# Interface replacements in a minibinder against a cupin protein

The target was a quercetin dioxygenase-like cupin family protein from Thermodesulfobacteriota. Its site combined hydrophobic β-strand side chains with neighbouring loops that offered backbone hydrogen bonds and several charged groups.

Target sequence: MGTRFASLILAGFFLLASGSTAFAKEAGVVVKELAKTEKSWDDALLPAYPDGQPEIRILSIKIPAGQKLAVHKHPVINAGVLLSGQLRVHTENGQVLDLHAGEAIVEVVNTWHWGESVGDSPAHIIVFYAGTADTPVTVIKD

Starting minibinder, 84 residues: EEEEIIEVDSPEELKEYLKENNLEPVGIMIGEDDDDDDDYYYVLIFLYFDEDGEMRSKRFRVPADDDIKKYLKKLRKKVPVIQI

Folding the sequences together gives this model.
Amino acid sequence: MGTRFASLILAGFFLLASGSTAFAKEAGVVVKELAKTEKSWDDALLPAYPDGQPEIRILSIKIPAGQKLAVHKHPVINAGVLLSGQLRVHTENGQVLDLHAGEAIVEVVNTWHWGESVGDSPAHIIVFYAGTADTPVTVIKD
Amino acid sequence: EEEEIIEVDSPEELKEYLKENNLEPVGIMIGEDDDDDDDYYYVLIFLYFDEDGEMRSKRFRVPADDDIKKYLKKLRKKVPVIQI
Repeated sequence: MGTRFASLILAGFFLLASGSTAFAKEAGVVVKELAKTEKSWDDALLPAYPDGQPEIRILSIKIPAGQKLAVHKHPVINAGVLLSGQLRVHTENGQVLDLHAGEAIVEVVNTWHWGESVGDSPAHIIVFYAGTADTPVTVIKD
Repeated sequence: EEEEIIEVDSPEELKEYLKENNLEPVGIMIGEDDDDDDDYYYVLIFLYFDEDGEMRSKRFRVPADDDIKKYLKKLRKKVPVIQI
């Protein structure tokens, strides 16, 4: 008798209005502004939008924990949102940004820099490049 | 979760791996690894699309010598570089 009534108890618990109450709390549009700026994170003024045919590139990038990327620069305006993990970004002149999950970055433009995945898990970032069809988004330092 | 790093000693060994595994990169990221006995290595991250259209990577640890630098200069002419 006891084991046969356990199923009825579980069904009763799952039918409680907890799920319905949760849905009633989530009405309306929510907006969170992650960034609004005329400057990159190094406090330099962003360049003007270039002449030419616009080209947008959006990348979802996962960087293994501990991986350091080589020095490079972006000749185009670029920004990103870190979804998980932790990134540390360095400019060659010694500026440092620590980026955490949920934060946006307006990356340096035409400035030598590098990034490192410094957390215990992969860094997952969505990066937006706003350039032109004739401009590479990345230049490697020789 | 975390993908295995493949050790290679030269551009020739790297090219053979790519050929044998039919790995056709659509992008490359260039990392560094110098945390051992001050030996200097590149960690080359080759990006490709799998059968489901998802971008995947394969990582290669290689000595950062003149041969690999010359190879990378040629490779960058036909495979786009992507960095953060």

All structures and effects on binding were computational predictions, not measurements.

In the starting model, binder I30 and E32, on the first strand, paired with the backbone of target A70 and K68. Binder M29 and the C-terminal I84 shared a hydrophobic patch around target I61 and L69, and binder R76 formed a salt bridge with target D142. Each variant was built on the baseline, meaning the best design up to that point, and compared with it.

## I30V/R59A/I84V

Three binder side chains were shortened. I30 had contacted target A70 and I140, R59 on the third strand had met target P64 and Q67, and I84 had rested against target I61, I63 and L69. The replacements left a weaker predicted binder and were dropped. No reliable pose emerged. Reduced packing was a plausible cause, although the three effects could not be separated.

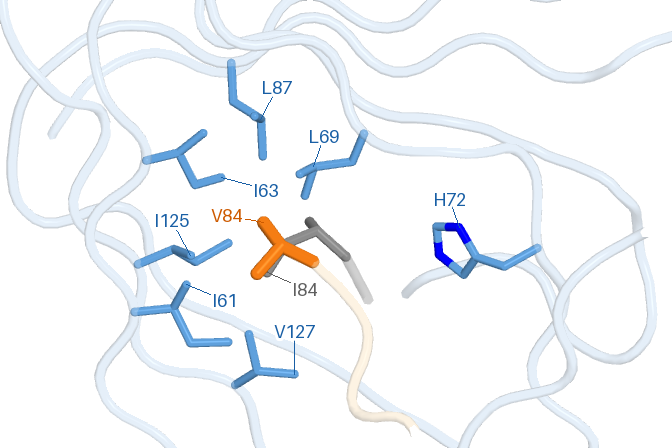
I84V beside target I61, I63 and L69, with the old side chain in gray, the new one in orange and target residues in blue. The close-ups each come from a single predicted structure, whose polar contacts are dashed; the text counts only contacts that most of the models share.

## V81L/Q83V

In the binder's C-terminal loop, V81 had touched target I140, while Q83 had hydrogen-bonded to the backbone of target A70 and lain against H72, T138 and I140. Relative to the baseline, the pair made the modelled interaction much weaker. The binder could not be placed with confidence. A β-branched valine may have suited position 83 poorly, or leucine may have fitted badly at 81.

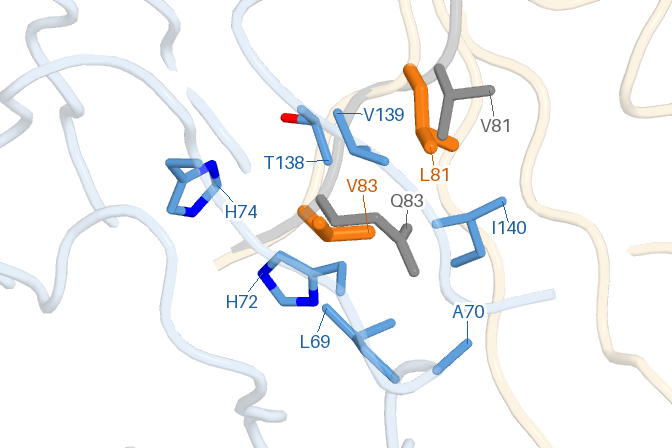
Q83V and V81L near target A70, H72, T138 and I140.

## G31K/I84Y

Binder G31, on the first strand, had only grazed target residues Q67 to A70, and binder I84 had occupied the hydrophobic patch. In silico, enlarging both was expected to lower affinity sharply. No dependable complex was obtained, possibly because the larger side chains crowded the target loop and disrupted backbone pairing.

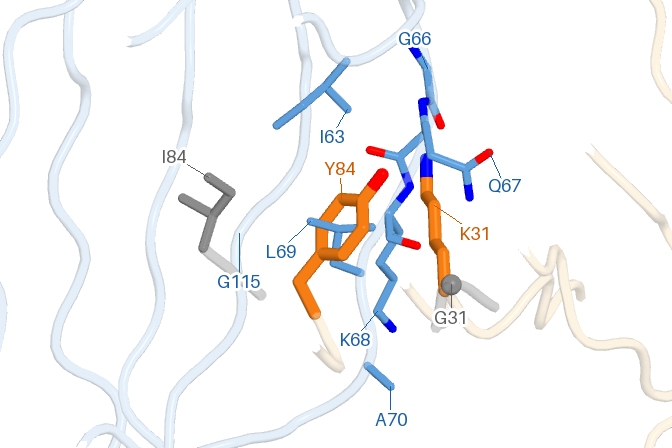
I84Y and G31K laid onto the earlier design's pose, near target I63, Q67, K68 and L69.

## V81I/I82Q

These neighbours in the binder's terminal loop had contacted target I140 and L59, respectively. Replacing them gave a weaker binder in the prediction. Its position on the target was uncertain, but a polar glutamine would probably have been a poor partner for target L59.

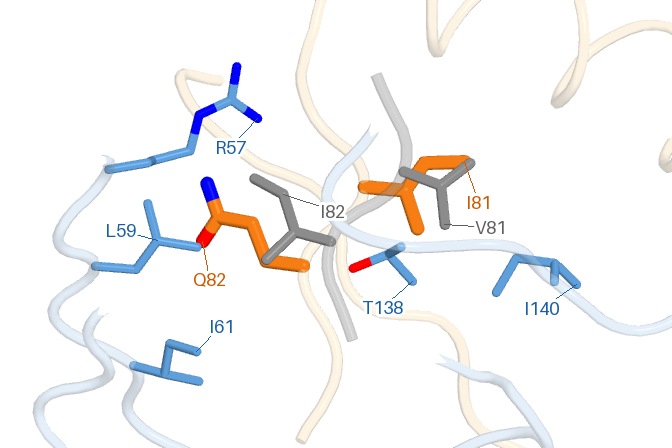
I82Q and V81I near target L59, I61 and I140.

## E32V/Q83S

Binder E32 had paired with the backbone of target K68 and touched A70, while binder Q83 had reached target A70, H72, Y129, T138 and I140. The replacements made the computed interaction stronger, and this variant became the baseline.

Binder V32 kept the backbone pairing and added packing against target K68, which also gained a salt bridge with binder D34. Binder S83 hydrogen-bonded to target H72 and retained its backbone bond to Y129. Valine's preference for strands and serine's compact hydroxyl could both have contributed.

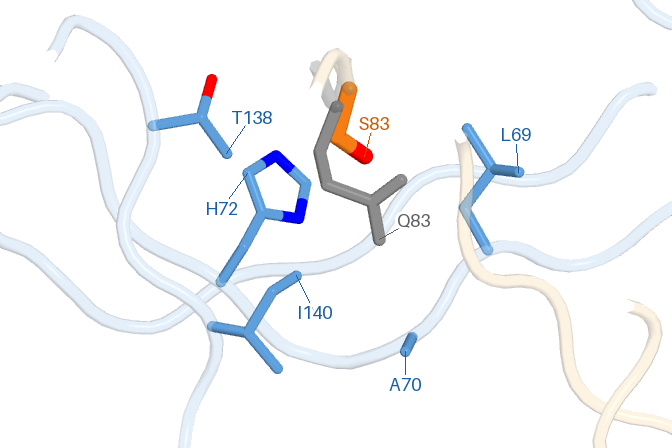
Q83S near target A70, H72 and T138.

## G31E/V43I/R59K

Binder G31 had lain close to the target's Q67–A70 loop, V43 on the second strand had touched target Q67, and R59 had contacted target P64 and Q67. Together the replacements were predicted to lower affinity greatly. No credible pose remained. Since the other two changes were conservative, a glutamate crowding the backbone pairing was the likeliest explanation.

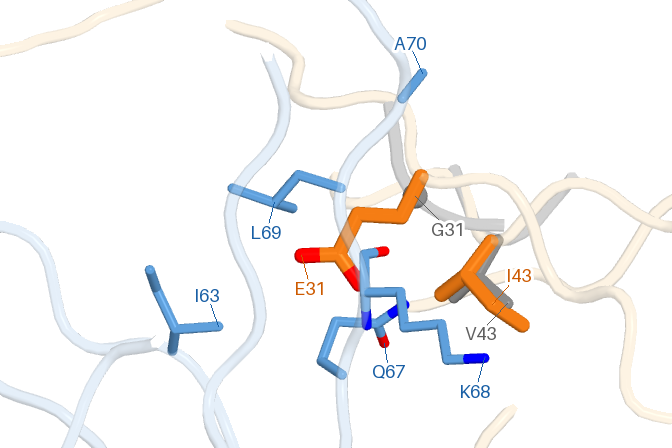
G31E and V43I laid onto the earlier design's pose, near target Q67, K68 and L69.

## R76P/S83T

Binder R76, in the second helix, had packed against target I140 and bridged to D142, and binder S83 had bonded to target H72. The replacements left a far weaker predicted binder. T83 preserved the serine's contacts, but P76 had no lasting contact with the target, and binder V81 lost target I140 amid other gains and losses. The missing salt bridge and helix distortion by proline were probable causes.

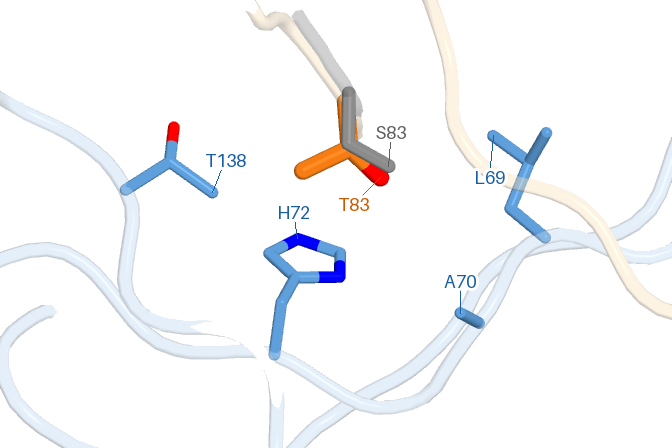
S83T near target L69, A70, H72 and T138.

## I68L/S83G

Binder I68, in the second helix, had made no persistent target contact, whereas the S83 side chain had engaged target H72. Against the baseline, the modelled interaction was weaker. L68 stayed out of the interface, and G83 made backbone hydrogen bonds to target Y129 and T138 but lost H72. Removing the hydroxyl and loosening the loop may have outweighed the added backbone bond.

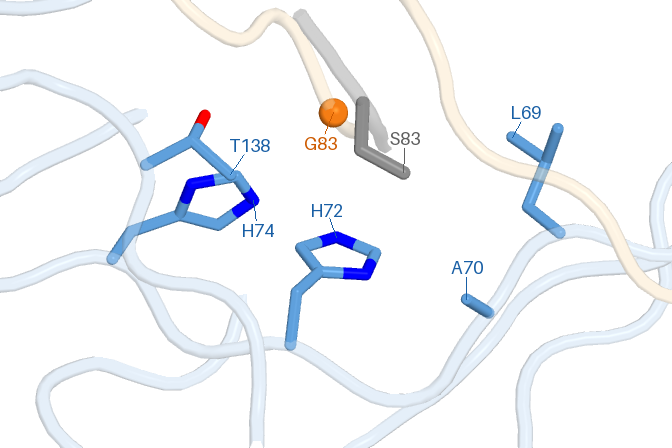
S83G near target H72, H74 and T138.

## M29G/I82L

Binder M29 had packed against target I61 and L69, and binder I82 against target L59 and I61. In silico, the pair was expected to reduce affinity substantially. The model found no convincing placement. Glycine at 29 probably removed hydrophobic packing and destabilised the first strand, though an effect of L82 could not be excluded.

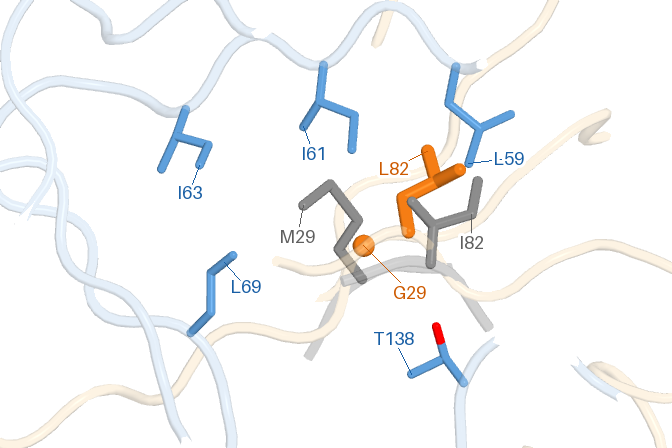
I82L and M29G near target L59, I61 and L69.

## R59L/K73Y/S83T

Binder R59 had contacted target P64 and Q67, and binder S83 had contacted target H72. K73, in the binder's second helix, had no regular partner on the target. The variant was a much weaker binder by prediction. It lacked a reliable pose, so contacts could not explain the result.

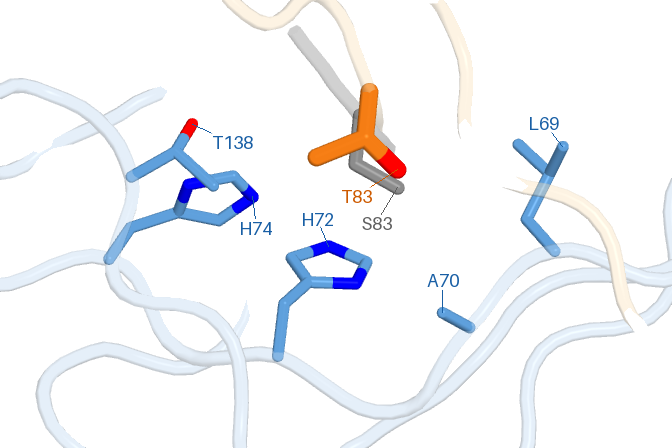
S83T near target A70, H72 and H74.

## Y48V/R56L/R59I

Of these three binder strand residues, only R59 had consistently touched the target, at P64 and Q67. The replacements weakened the computed interaction relative to the baseline. None of the new side chains held a target contact, and binder I45 lost target Q67, although binder V32 gained a backbone bond to it. The cost could have come from the lost contacts or from changes within the binder's own sheet.

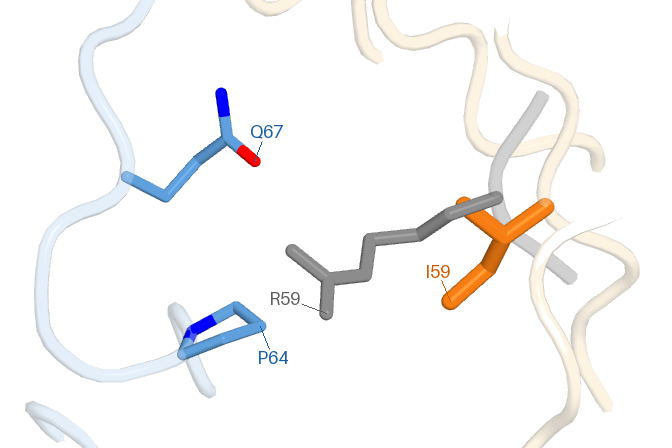
R59I near target P64 and Q67.

## M29W/G31T/V43Q

Binder M29 had rested on target I61 and L69, G31 had skimmed the adjacent target loop, and V43 had touched target Q67. Predicted affinity fell steeply with these replacements. No pose could be trusted. Added bulk at 29 and 31 may have kept the first strand from approaching the target backbone.

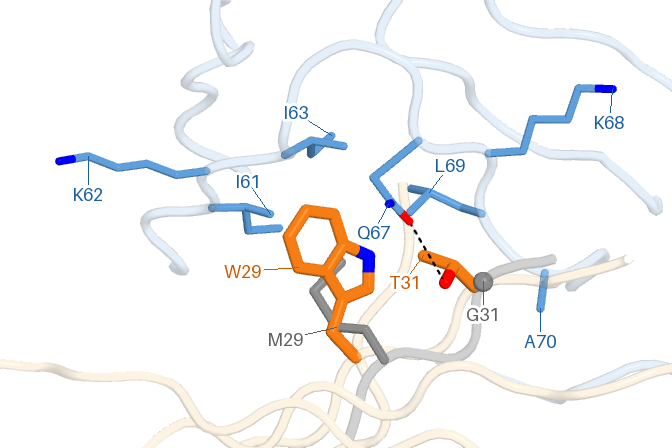
M29W and G31T near target I61, I63 and L69.

## D34N/S83T

Binder D34, in a loop, had formed the salt bridge with target K68, and binder S83 had bonded to target H72. The pair left a weaker modelled binder. N34 scarcely reached target K68, and T83 touched target H72 without hydrogen-bonding to it. These polar losses apparently outweighed a new backbone bond from binder I84 to target H74.

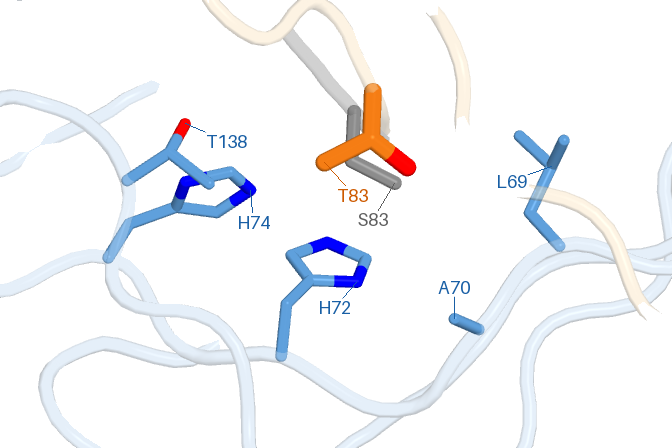
S83T near target H72, H74 and T138.

## R59I/P80L

Binder R59 had contacted target P64 and Q67, while P80, in the terminal loop, had only brushed target R57. Compared with the baseline, the predicted interaction was stronger, and both replacements were carried forward.

L80 now packed against target R57. I59 made no stable target contact, binder I45 lost target Q67, and binder I84 lost a backbone bond to target H113. Because R59I had also appeared in a variant that fared worse, the longer reach of leucine at 80 was the more likely source of the gain, though it was not tested alone.

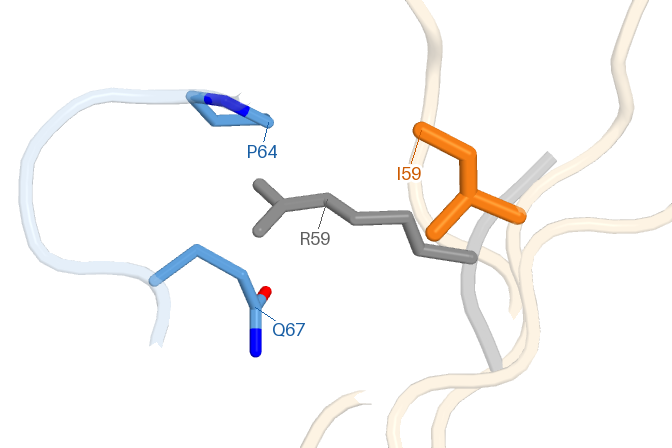
R59I beside target P64 and Q67.

## E3F/I45N/I82F

In this baseline, binder E3 near the N-terminus and I45 on the second strand had no sustained target contacts, while I82 touched target L59. In silico, the three replacements were expected to raise affinity, and the variant became the baseline.

F3 lay against target K62, P64 and P122, and F82 covered both target L59 and I61. N45 remained outside the interface. Binder L80 also gained target L59, and binder I84 gained target I125. Broader nonpolar packing by the two aromatic rings probably explained the improvement, with their individual shares unresolved.

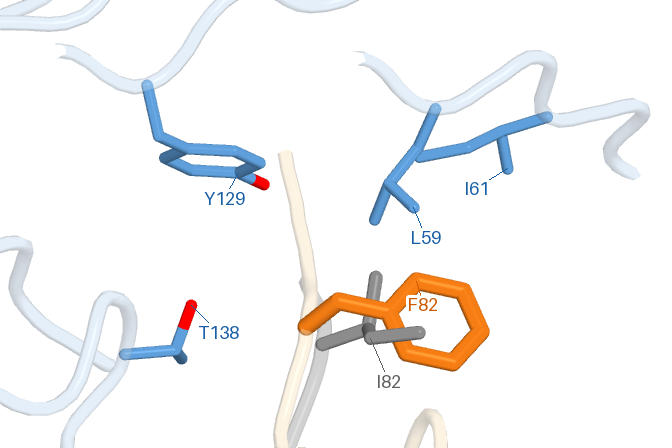
I82F near target L59, I61, Y129 and T138.

## D34E/V81S

Binder D34 had bridged to target K68, and binder V81 had packed against target T138 and I140 with a backbone bond to T138. The replacements left a much weaker predicted binder and were not kept. E34 lost the salt bridge despite retaining the charge, suggesting that side-chain length mattered. S81 kept its packing partners but lost the backbone bond. Binder L80 also lost target R57 and L59, and binder F82 lost target I61, consistent with a loosened terminal loop.

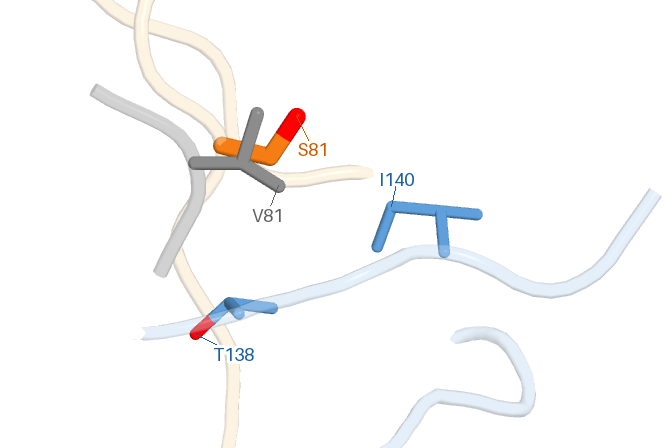
V81S near target T138 and I140.

## Final design: E3F/E32V/I45N/R59I/P80L/I82F/Q83S

The best design combined E32V/Q83S, R59I/P80L and E3F/I45N/I82F. It was predicted to bind far better than the starting design, and its interface was modelled with confidence.

Final sequence: EEFEIIEVDSPEELKEYLKENNLEPVGIMIGVDDDDDDDYYYVLNFLYFDEDGEMRSKIFRVPADDDIKKYLKKLRKKVLVFSI

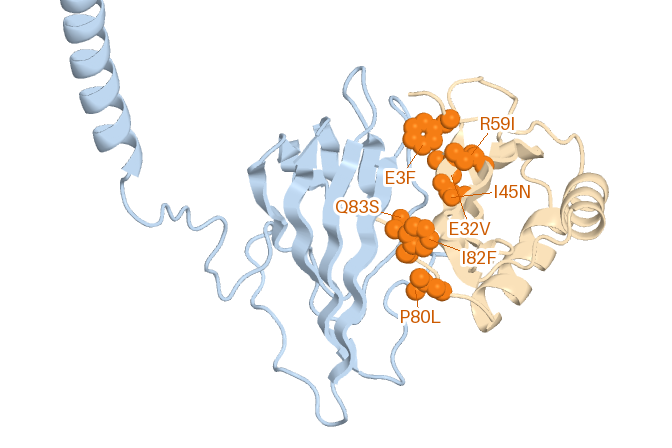
The final complex, with the target in pale blue, the binder in pale orange and side chains that differ from the start as orange spheres.

## What the predictions favoured

Replacements were always made in groups, so preferences at single positions remained inferences. The predictions favoured a first strand paired with the backbone of target K68 and A70, carrying hydrophobic M29, I30 and V32, with glycine at 31. Salt bridges from binder D34 to target K68 and from binder R76 to target D142 supported this arrangement, and an aromatic residue at binder position 3 extended it to target K62, P64 and P122.

The binder's terminal loop formed the other main contact. The favoured pattern was hydrophobic L80 and F82 over target R57, L59 and I61, V81 against target T138 and I140, and I84 against target I63, L69 and I125. At binder position 83, a small serine supplied a hydrogen bond to target H72. Binder positions 45 and 59 needed no direct target contact.

The predictions argued against adding a side chain at binder position 31, removing or greatly enlarging the one at 29, altering the charge or length of D34, and placing proline at 76. They also disfavoured variants with polar residues at 81 or 82, valine, threonine or glycine at 83, and valine or tyrosine at 84.